Target, the damage-inducible protein DinB from Bacteroidota: MTKQYFIELASYNIWANNIVISWLEKISEEQWNQPIVSSFGNIGATVLHIAGAEKVWLDRFEKVESPVWLPHVFKGGKEELIEIWKKASADLKTRMETFDENHLQDTLRIRRLNGEYNESAYFASFAHVFNHSTFHRGQIVTLLRQVGFTDVTSTDMLGYFRK

Starting design, an 86-residue minibinder: SKSLSKEEKEKILKIMMEFVKKNIGQKDKKALKIALKILKEILQIYMPPGEAESIAEQIENALKHKMTPEQIEMMLRLRLAALNSE

Co-folded model of the target and the binder:
């Protein structure tokens, strides 16, 4: 694995997030808040989880003191949340671009949400954040259909890279 | 604020479902807000204030939209399984 590989994953992440965002901008406030039997209860809460994870991992990679878990504190609306999400995704790519490839095997020590300390290689944490967003984008597609929004297209990674 | 055991998650789920069953169909907004405040205080014994607040909001939204207690229970089981996901 190389720095270029993670730059490409970050680029795909932005592309896929932007497609999902285009759908989210078309649903109503009622659909955004509609409760669904799901991990986080509705589309808005699921988006908040994805954006929160991208932001907190970015903060960890940038050595921000006491990173904030967005789902615990965020009180804004859809528009503000989408702006935070877009910025986090763009900054993750910038972080991949500026990261010194010689440190990919180095350990990163973080404090997890439950207060426990963990150490993992940078490459594993980079892989994790993009994989985590891909997993939850899959949930968003399913939730969109359950609230009656069916105008979704593919976010397949190979579809992105075939260009 | 650390990992909850399976037993602790089941205890929390029972507390939340007792709350849900008692407040299903509640029309009095003031009474519901008071009940939600009490639920949040109980949940804070097991989790950070921000997590307790988020779960309470999820329950309030579910009650407002008239989900059945069975649907709410399934939803809360999924939420507890996702705790500390990041």

The site includes an exposed target loop from P35 to N42, a nearby H72, and a recess lined by H49, W57, R60, W69, R112, L113, H128, H132 and H136. The binder lays its third and fourth helices against the loop and reaches into the recess with its C-terminal tail. All structures and outcomes here are computed by comparing predicted complexes, and none is measured.

## Trial 1: L78I+N84Q

Binder L78 rests against target V37 and S38, while N84 lies against target N114 and hydrogen-bonds through its backbone to R112. Predicted affinity is much lower. Q84 adds a hydrogen bond to N114, but I78 trades V37 for S39. Branching close to the backbone may spoil the fit against V37, though either substitution could be responsible.

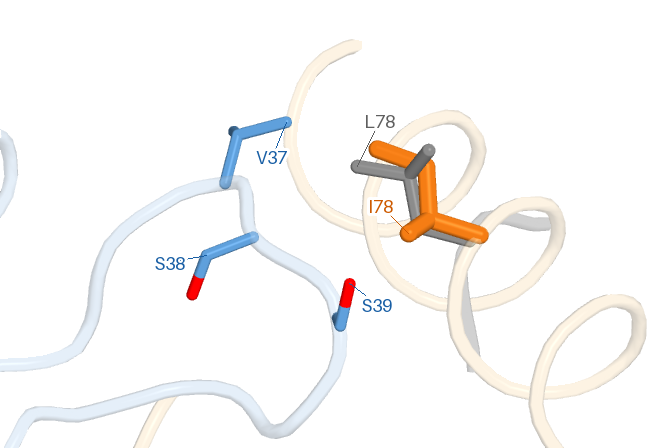
L78I beside target V37, S38 and S39, with the old side chain gray, the new one orange and target residues blue. In every panel, a dashed line is a polar contact in that particular model; the description keeps to bonds found in a majority of the models.

## Trial 2: K2G+E53D+E86M

Binder K2 and E53 only graze target N114 and K75, respectively, whereas E86 forms salt bridges with target R60 and R112. The modelled interface deteriorates sharply. M86 finds hydrophobic company in target A53, W57, W69 and L113 but cannot pair with the arginines, which is the likeliest cost. G2 gains a backbone hydrogen bond to target E116, and D53 has no lasting partner.

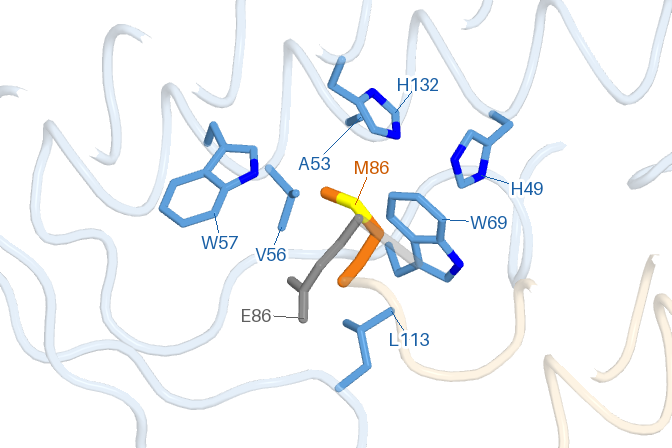
E86M among target A53, W57, W69 and L113.

## Trial 3: E51M+E53K+Q58H

Binder E51 hydrogen-bonds to target H72, E53 brushes target K75, and Q58 sits against target G41. The variant scores far below the parent. H58 bonds to the target's F40 backbone, but M51 loses the H72 hydrogen bond. K53 puts a positive charge near K75, perhaps explaining why binder E57 also loses its salt bridge to that lysine.

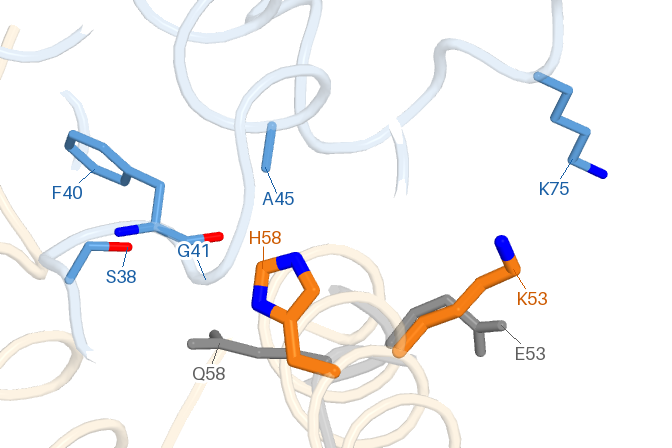
Q58H and E53K with target F40, G41 and K75.

## Trial 4: E51D+M74Q+R79N

In the binder, E51 bonds to target H72, M74 skims target V37, and R79 makes only glancing contact with target S39 and F40. This combination is predicted to improve binding and becomes the parent. D51 and Q74 keep their predecessors' contacts, while N79 hydrogen-bonds to the backbone of target S38 and S39. A short amide suits exposed backbone, making N79 the probable contributor, though it is not tested alone.

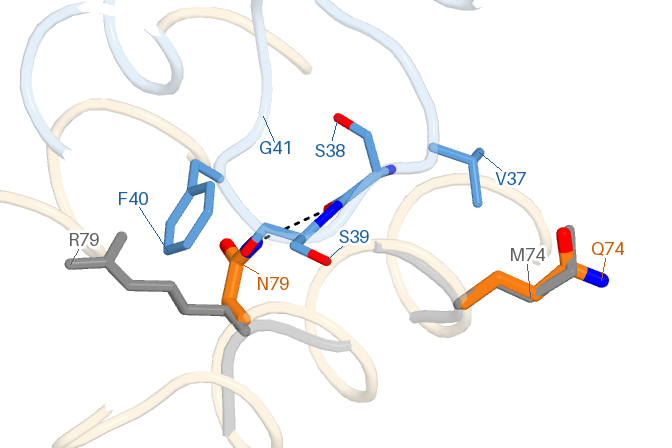
R79N and M74Q along target V37, S38, S39 and F40.

## Trial 5: K6E+G50E

Binder K6 has no consistent target contact, and G50 is just within reach of target H72. Predicted affinity is lower. E6 remains uninvolved and E50 leans on H72, while binder N79 loses its bond to target S38. An extra acid beside binder D51 might shift the helices, but the contacts leave the cause open.

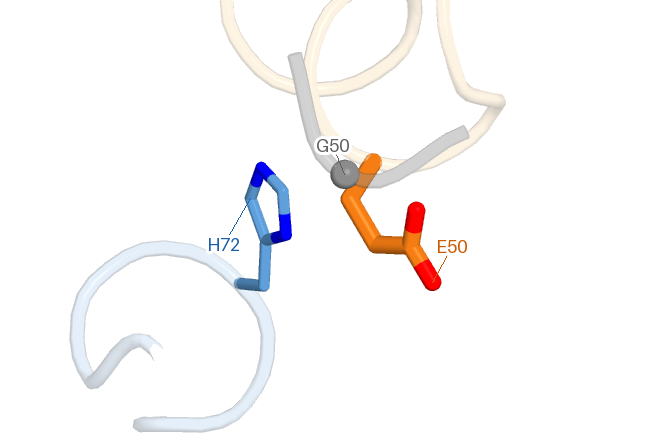
G50E next to target H72.

## Trial 6: S54Y+Q58L+N79Q

Binder S54 grazes target P71, Q58 meets target G41, and N79 holds the target backbone at S38 and S39. The substitutions are predicted to weaken binding greatly. Y54 reaches target A45 and bonds to the F40 backbone, and L58 stays against G41. Q79, however, loses both hydrogen bonds, suggesting that one extra methylene puts the amide out of register.

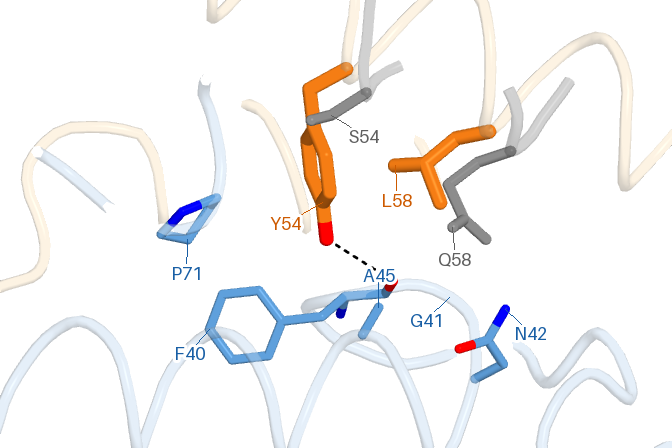
Q58L and S54Y near target F40, G41, A45 and P71.

## Trial 7: M75F+S85A+E86M

Binder M75 covers target V37 and G41, S85 sits loosely near target H49, H132 and H136, and E86 pairs with target R60 and R112. The variant scores well below the parent. F75 swaps V37 for target F40, A85 makes no stable contact, and binder N79 releases target S38. M86 again exchanges salt bridges for hydrophobic contacts, reinforcing the suspicion that this position needs its charge.

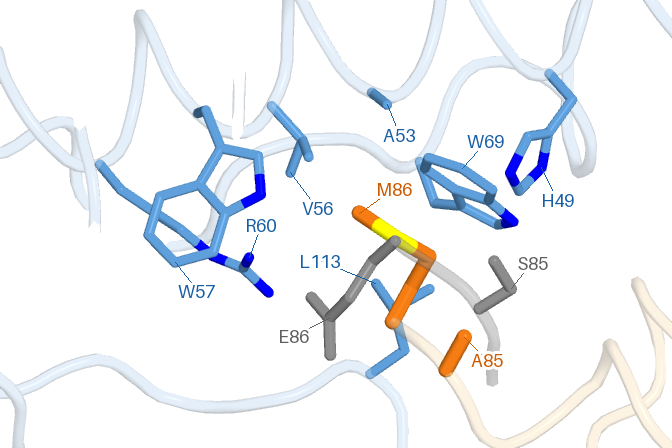
E86M and S85A near target H49, W57, R60, W69 and L113.

## Trial 8: D51E+Q71H+E86D

Binder D51 bonds to target H72, Q71 lightly contacts target V37, and E86 bridges target R60 and R112. The modelled interface deteriorates. E51 still bonds to H72 and H71 settles against V37, but D86 keeps only the R60 salt bridge. Aspartate is probably too short to serve both arginines; binder Q58 also loses contact with target G41.

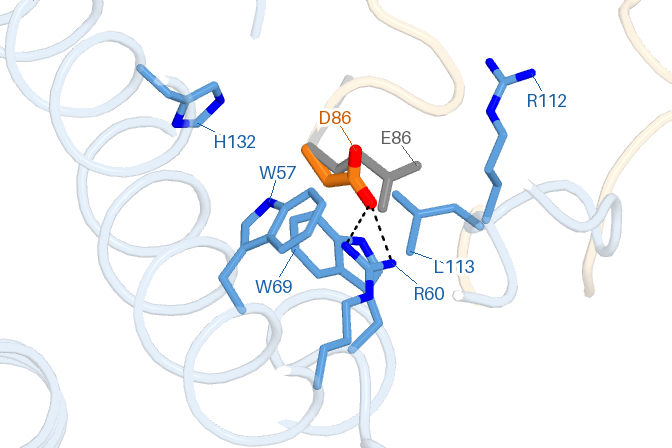
E86D among target W57, R60, W69, R112 and L113.

## Trial 9: E53D+A62R+N84Y

All three binder residues are peripheral in the parent: E53 near target K75, A62 near P35, and N84 near R112, L113 and N114. The changes are predicted to impair binding severely. The binder can no longer be placed reliably, so there are no new contacts to interpret. Crowding from arginine at the small A62 position is one conjecture.

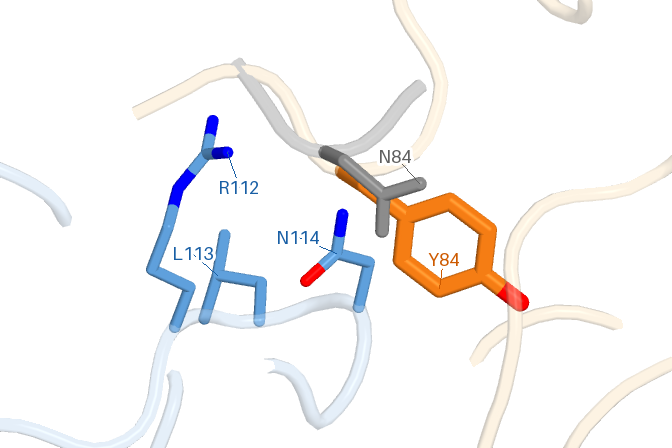
N84Y by target R112, L113 and N114.

## Trial 10: Q58L+N61W

Binder Q58 lies against target G41, while N61 touches target P35 and bonds to the backbone of N33. Predicted affinity is far lower. W61 spreads over target Q34, P35 and N42 without that bond, L58 hardly reaches the loop, and binder N79 loses its bond to target S38. Hydrophobic bulk seems a poor replacement for amides along this backbone.

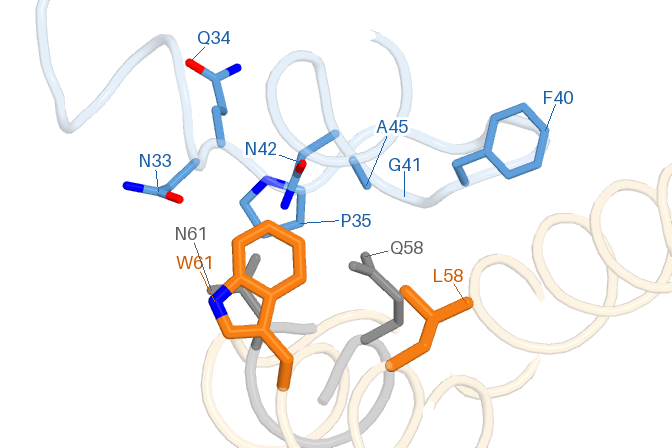
N61W and Q58L against target N33, Q34, P35, G41 and N42.

## Trial 11: Q58N+S85D

Binder Q58 contacts target G41, and S85 only brushes the recess around target H49, H132 and H136. Predicted affinity is higher, and the pair is carried forward. D85 hydrogen-bonds to all three histidines, whose clustered rings plausibly favor a compact carboxylate. N58 bonds to the target's F40 backbone, although H58 did so in a losing variant, so that bond is no guarantee. Neither substitution is tested separately.

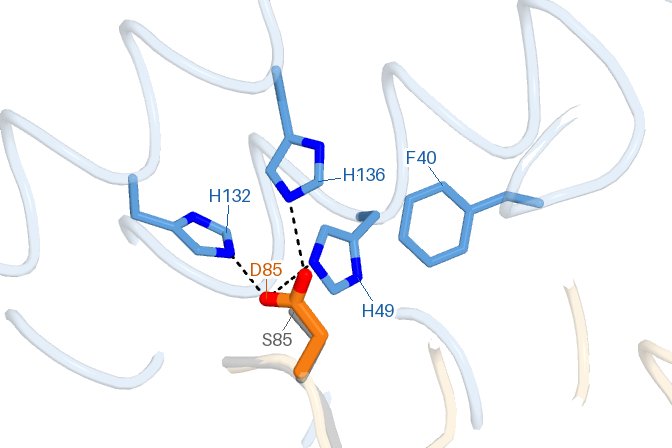
S85D with target F40, H49, H132 and H136.

## Trial 12: A62Y+A82T

Binder A62 lies at the edge of target P35, and A82 nestles against target F40. The variant scores far below the parent. No dependable binding arrangement emerges, so contacts cannot explain the result. Both substitutions enlarge an alanine, and this second collapse with a large residue at position 62 hints that room there is limited.

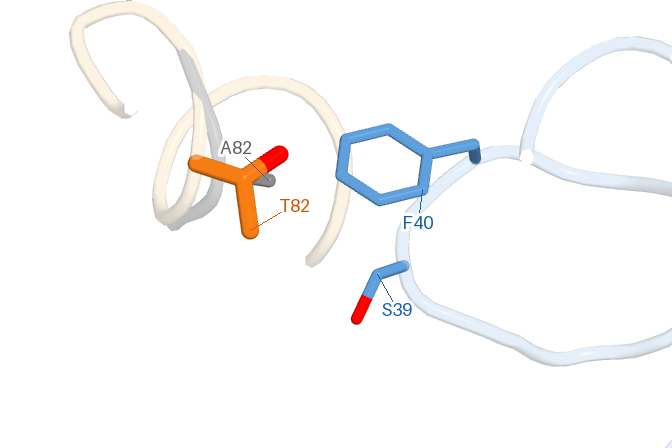
A82T beside target S39 and F40.

## Trial 13: M67R+N84Y

Binder M67 rests on target P35, and the backbone of N84 bonds to target R112. The pair is predicted to weaken binding. R67 keeps the P35 contact and adds a bond to its backbone, while Y84 lies against target L113 and N114 but gives up R112. The aromatic ring may pull the tail from its preferred path.

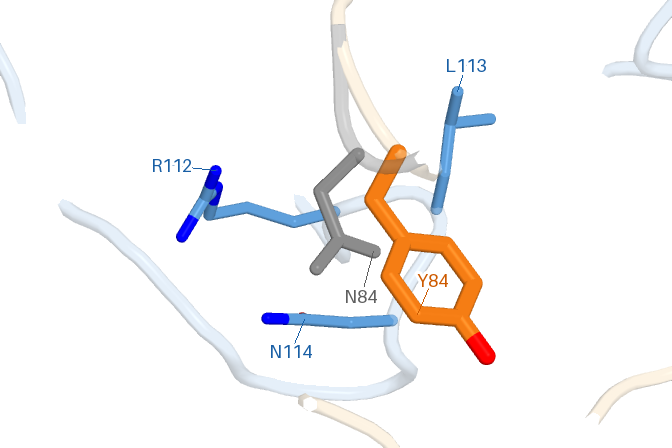
N84Y alongside target R112, L113 and N114.

## Trial 14: D51E+L78E

Binder D51 hydrogen-bonds to target H72, and L78 covers target V37 and S38. The modelled interface deteriorates. Both replacements retain these contacts, and E78 adds a bond to the target's S39 backbone. The cost of burying a charge beside valine may outweigh that bond, though a contribution from E51 cannot be excluded.

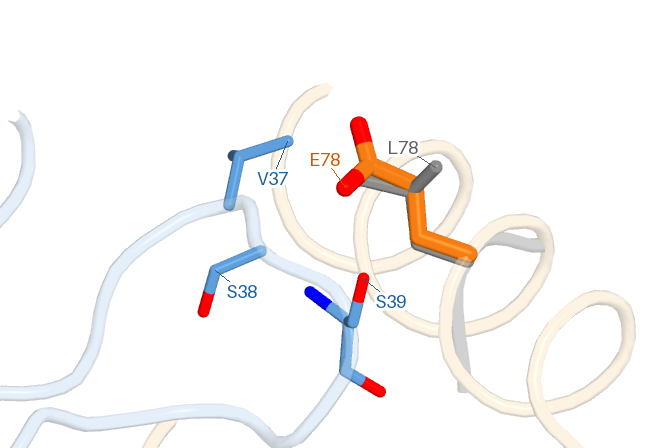
L78E against target V37, S38 and S39.

## Trial 15: S1D+H65I+L78W

Binder S1 hovers near target N114, H65 rests on target P35, and L78 fits against target V37 and S38. Predicted affinity is much lower. D1 contacts N114, and I65 and W78 keep their predecessors' partners, so the contacts explain little. Binder M75 does lose target G41, possibly because the bulky tryptophan displaces the helix.

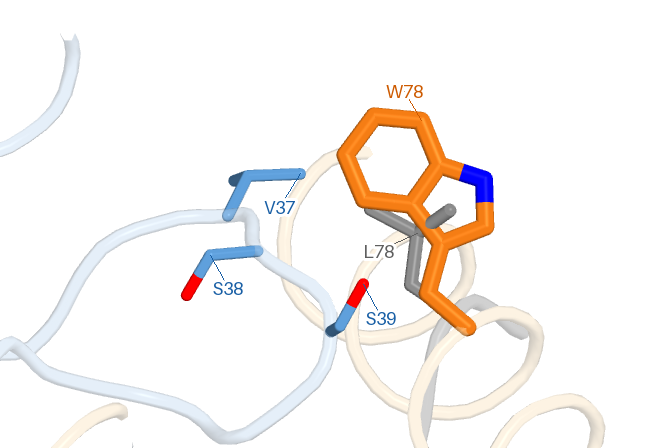
L78W over target V37, S38 and S39.

## Trial 16: L78Q+N79R

Binder L78 contacts target V37 and S38, and N79 bonds to the target backbone at S38 and S39. The variant scores below the parent. Q78 bonds to the S39 backbone but leaves V37, while R79 lies against target F40 without asparagine's two bonds. Losing both a hydrophobic contact and a close polar fit probably accounts for the decline.

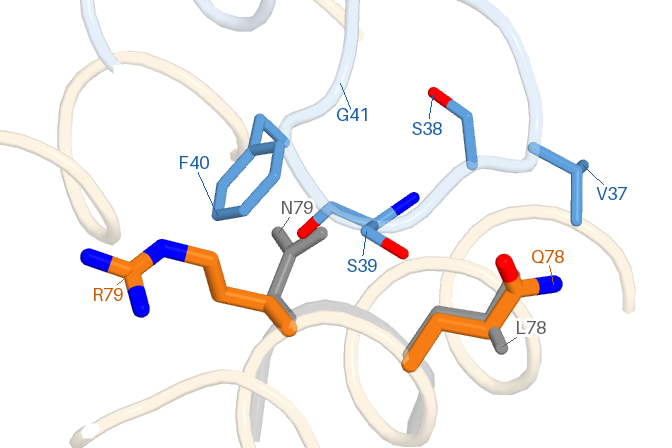
L78Q and N79R along target V37, S38, S39 and F40.

## The final design and its site

The best design comes from trial 11, carries E51D+Q58N+M74Q+R79N+S85D, and scores above the start with a confidently predicted interface: SKSLSKEEKEKILKIMMEFVKKNIGQKDKKALKIALKILKEILQIYMPPGDAESIAENIENALKHKMTPEQIEQMLRLNLAALNDE

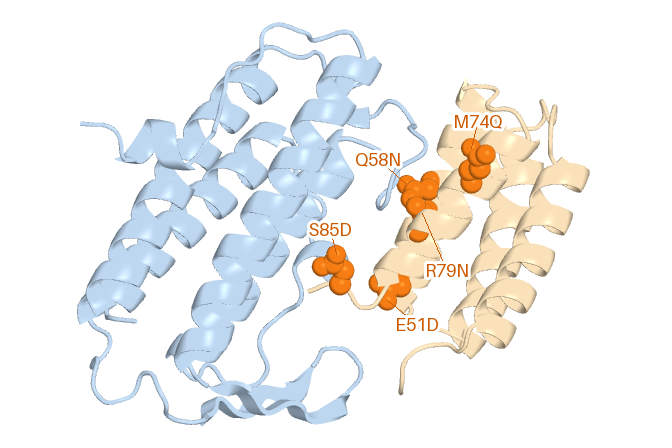
The whole final complex, with the target pale blue, the binder pale orange and side chains that differ from the start as orange spheres.

The predictions favor an acidic binder tail, with D85 meeting target H49, H132 and H136, and E86 long enough to bridge target R60 and R112. Along the target loop they favor short amides, binder N58 and N79, bonded to the backbone from S38 to F40. Hydrophobic contacts accompany these: binder M75 and L78 against target V37, A82 against F40, and M67 against P35. Binder D51 supplies a polar partner for target H72.

Since substitutions always came in groups, the cautions are inferences. The predictions disfavor removing or shortening the acid at binder position 86, lengthening N79, replacing L78 or N84, and putting large side chains at 61 or 62. Added contacts often accompany lower predicted affinity, so matching length and chemistry to each patch appears to matter more than covering extra surface.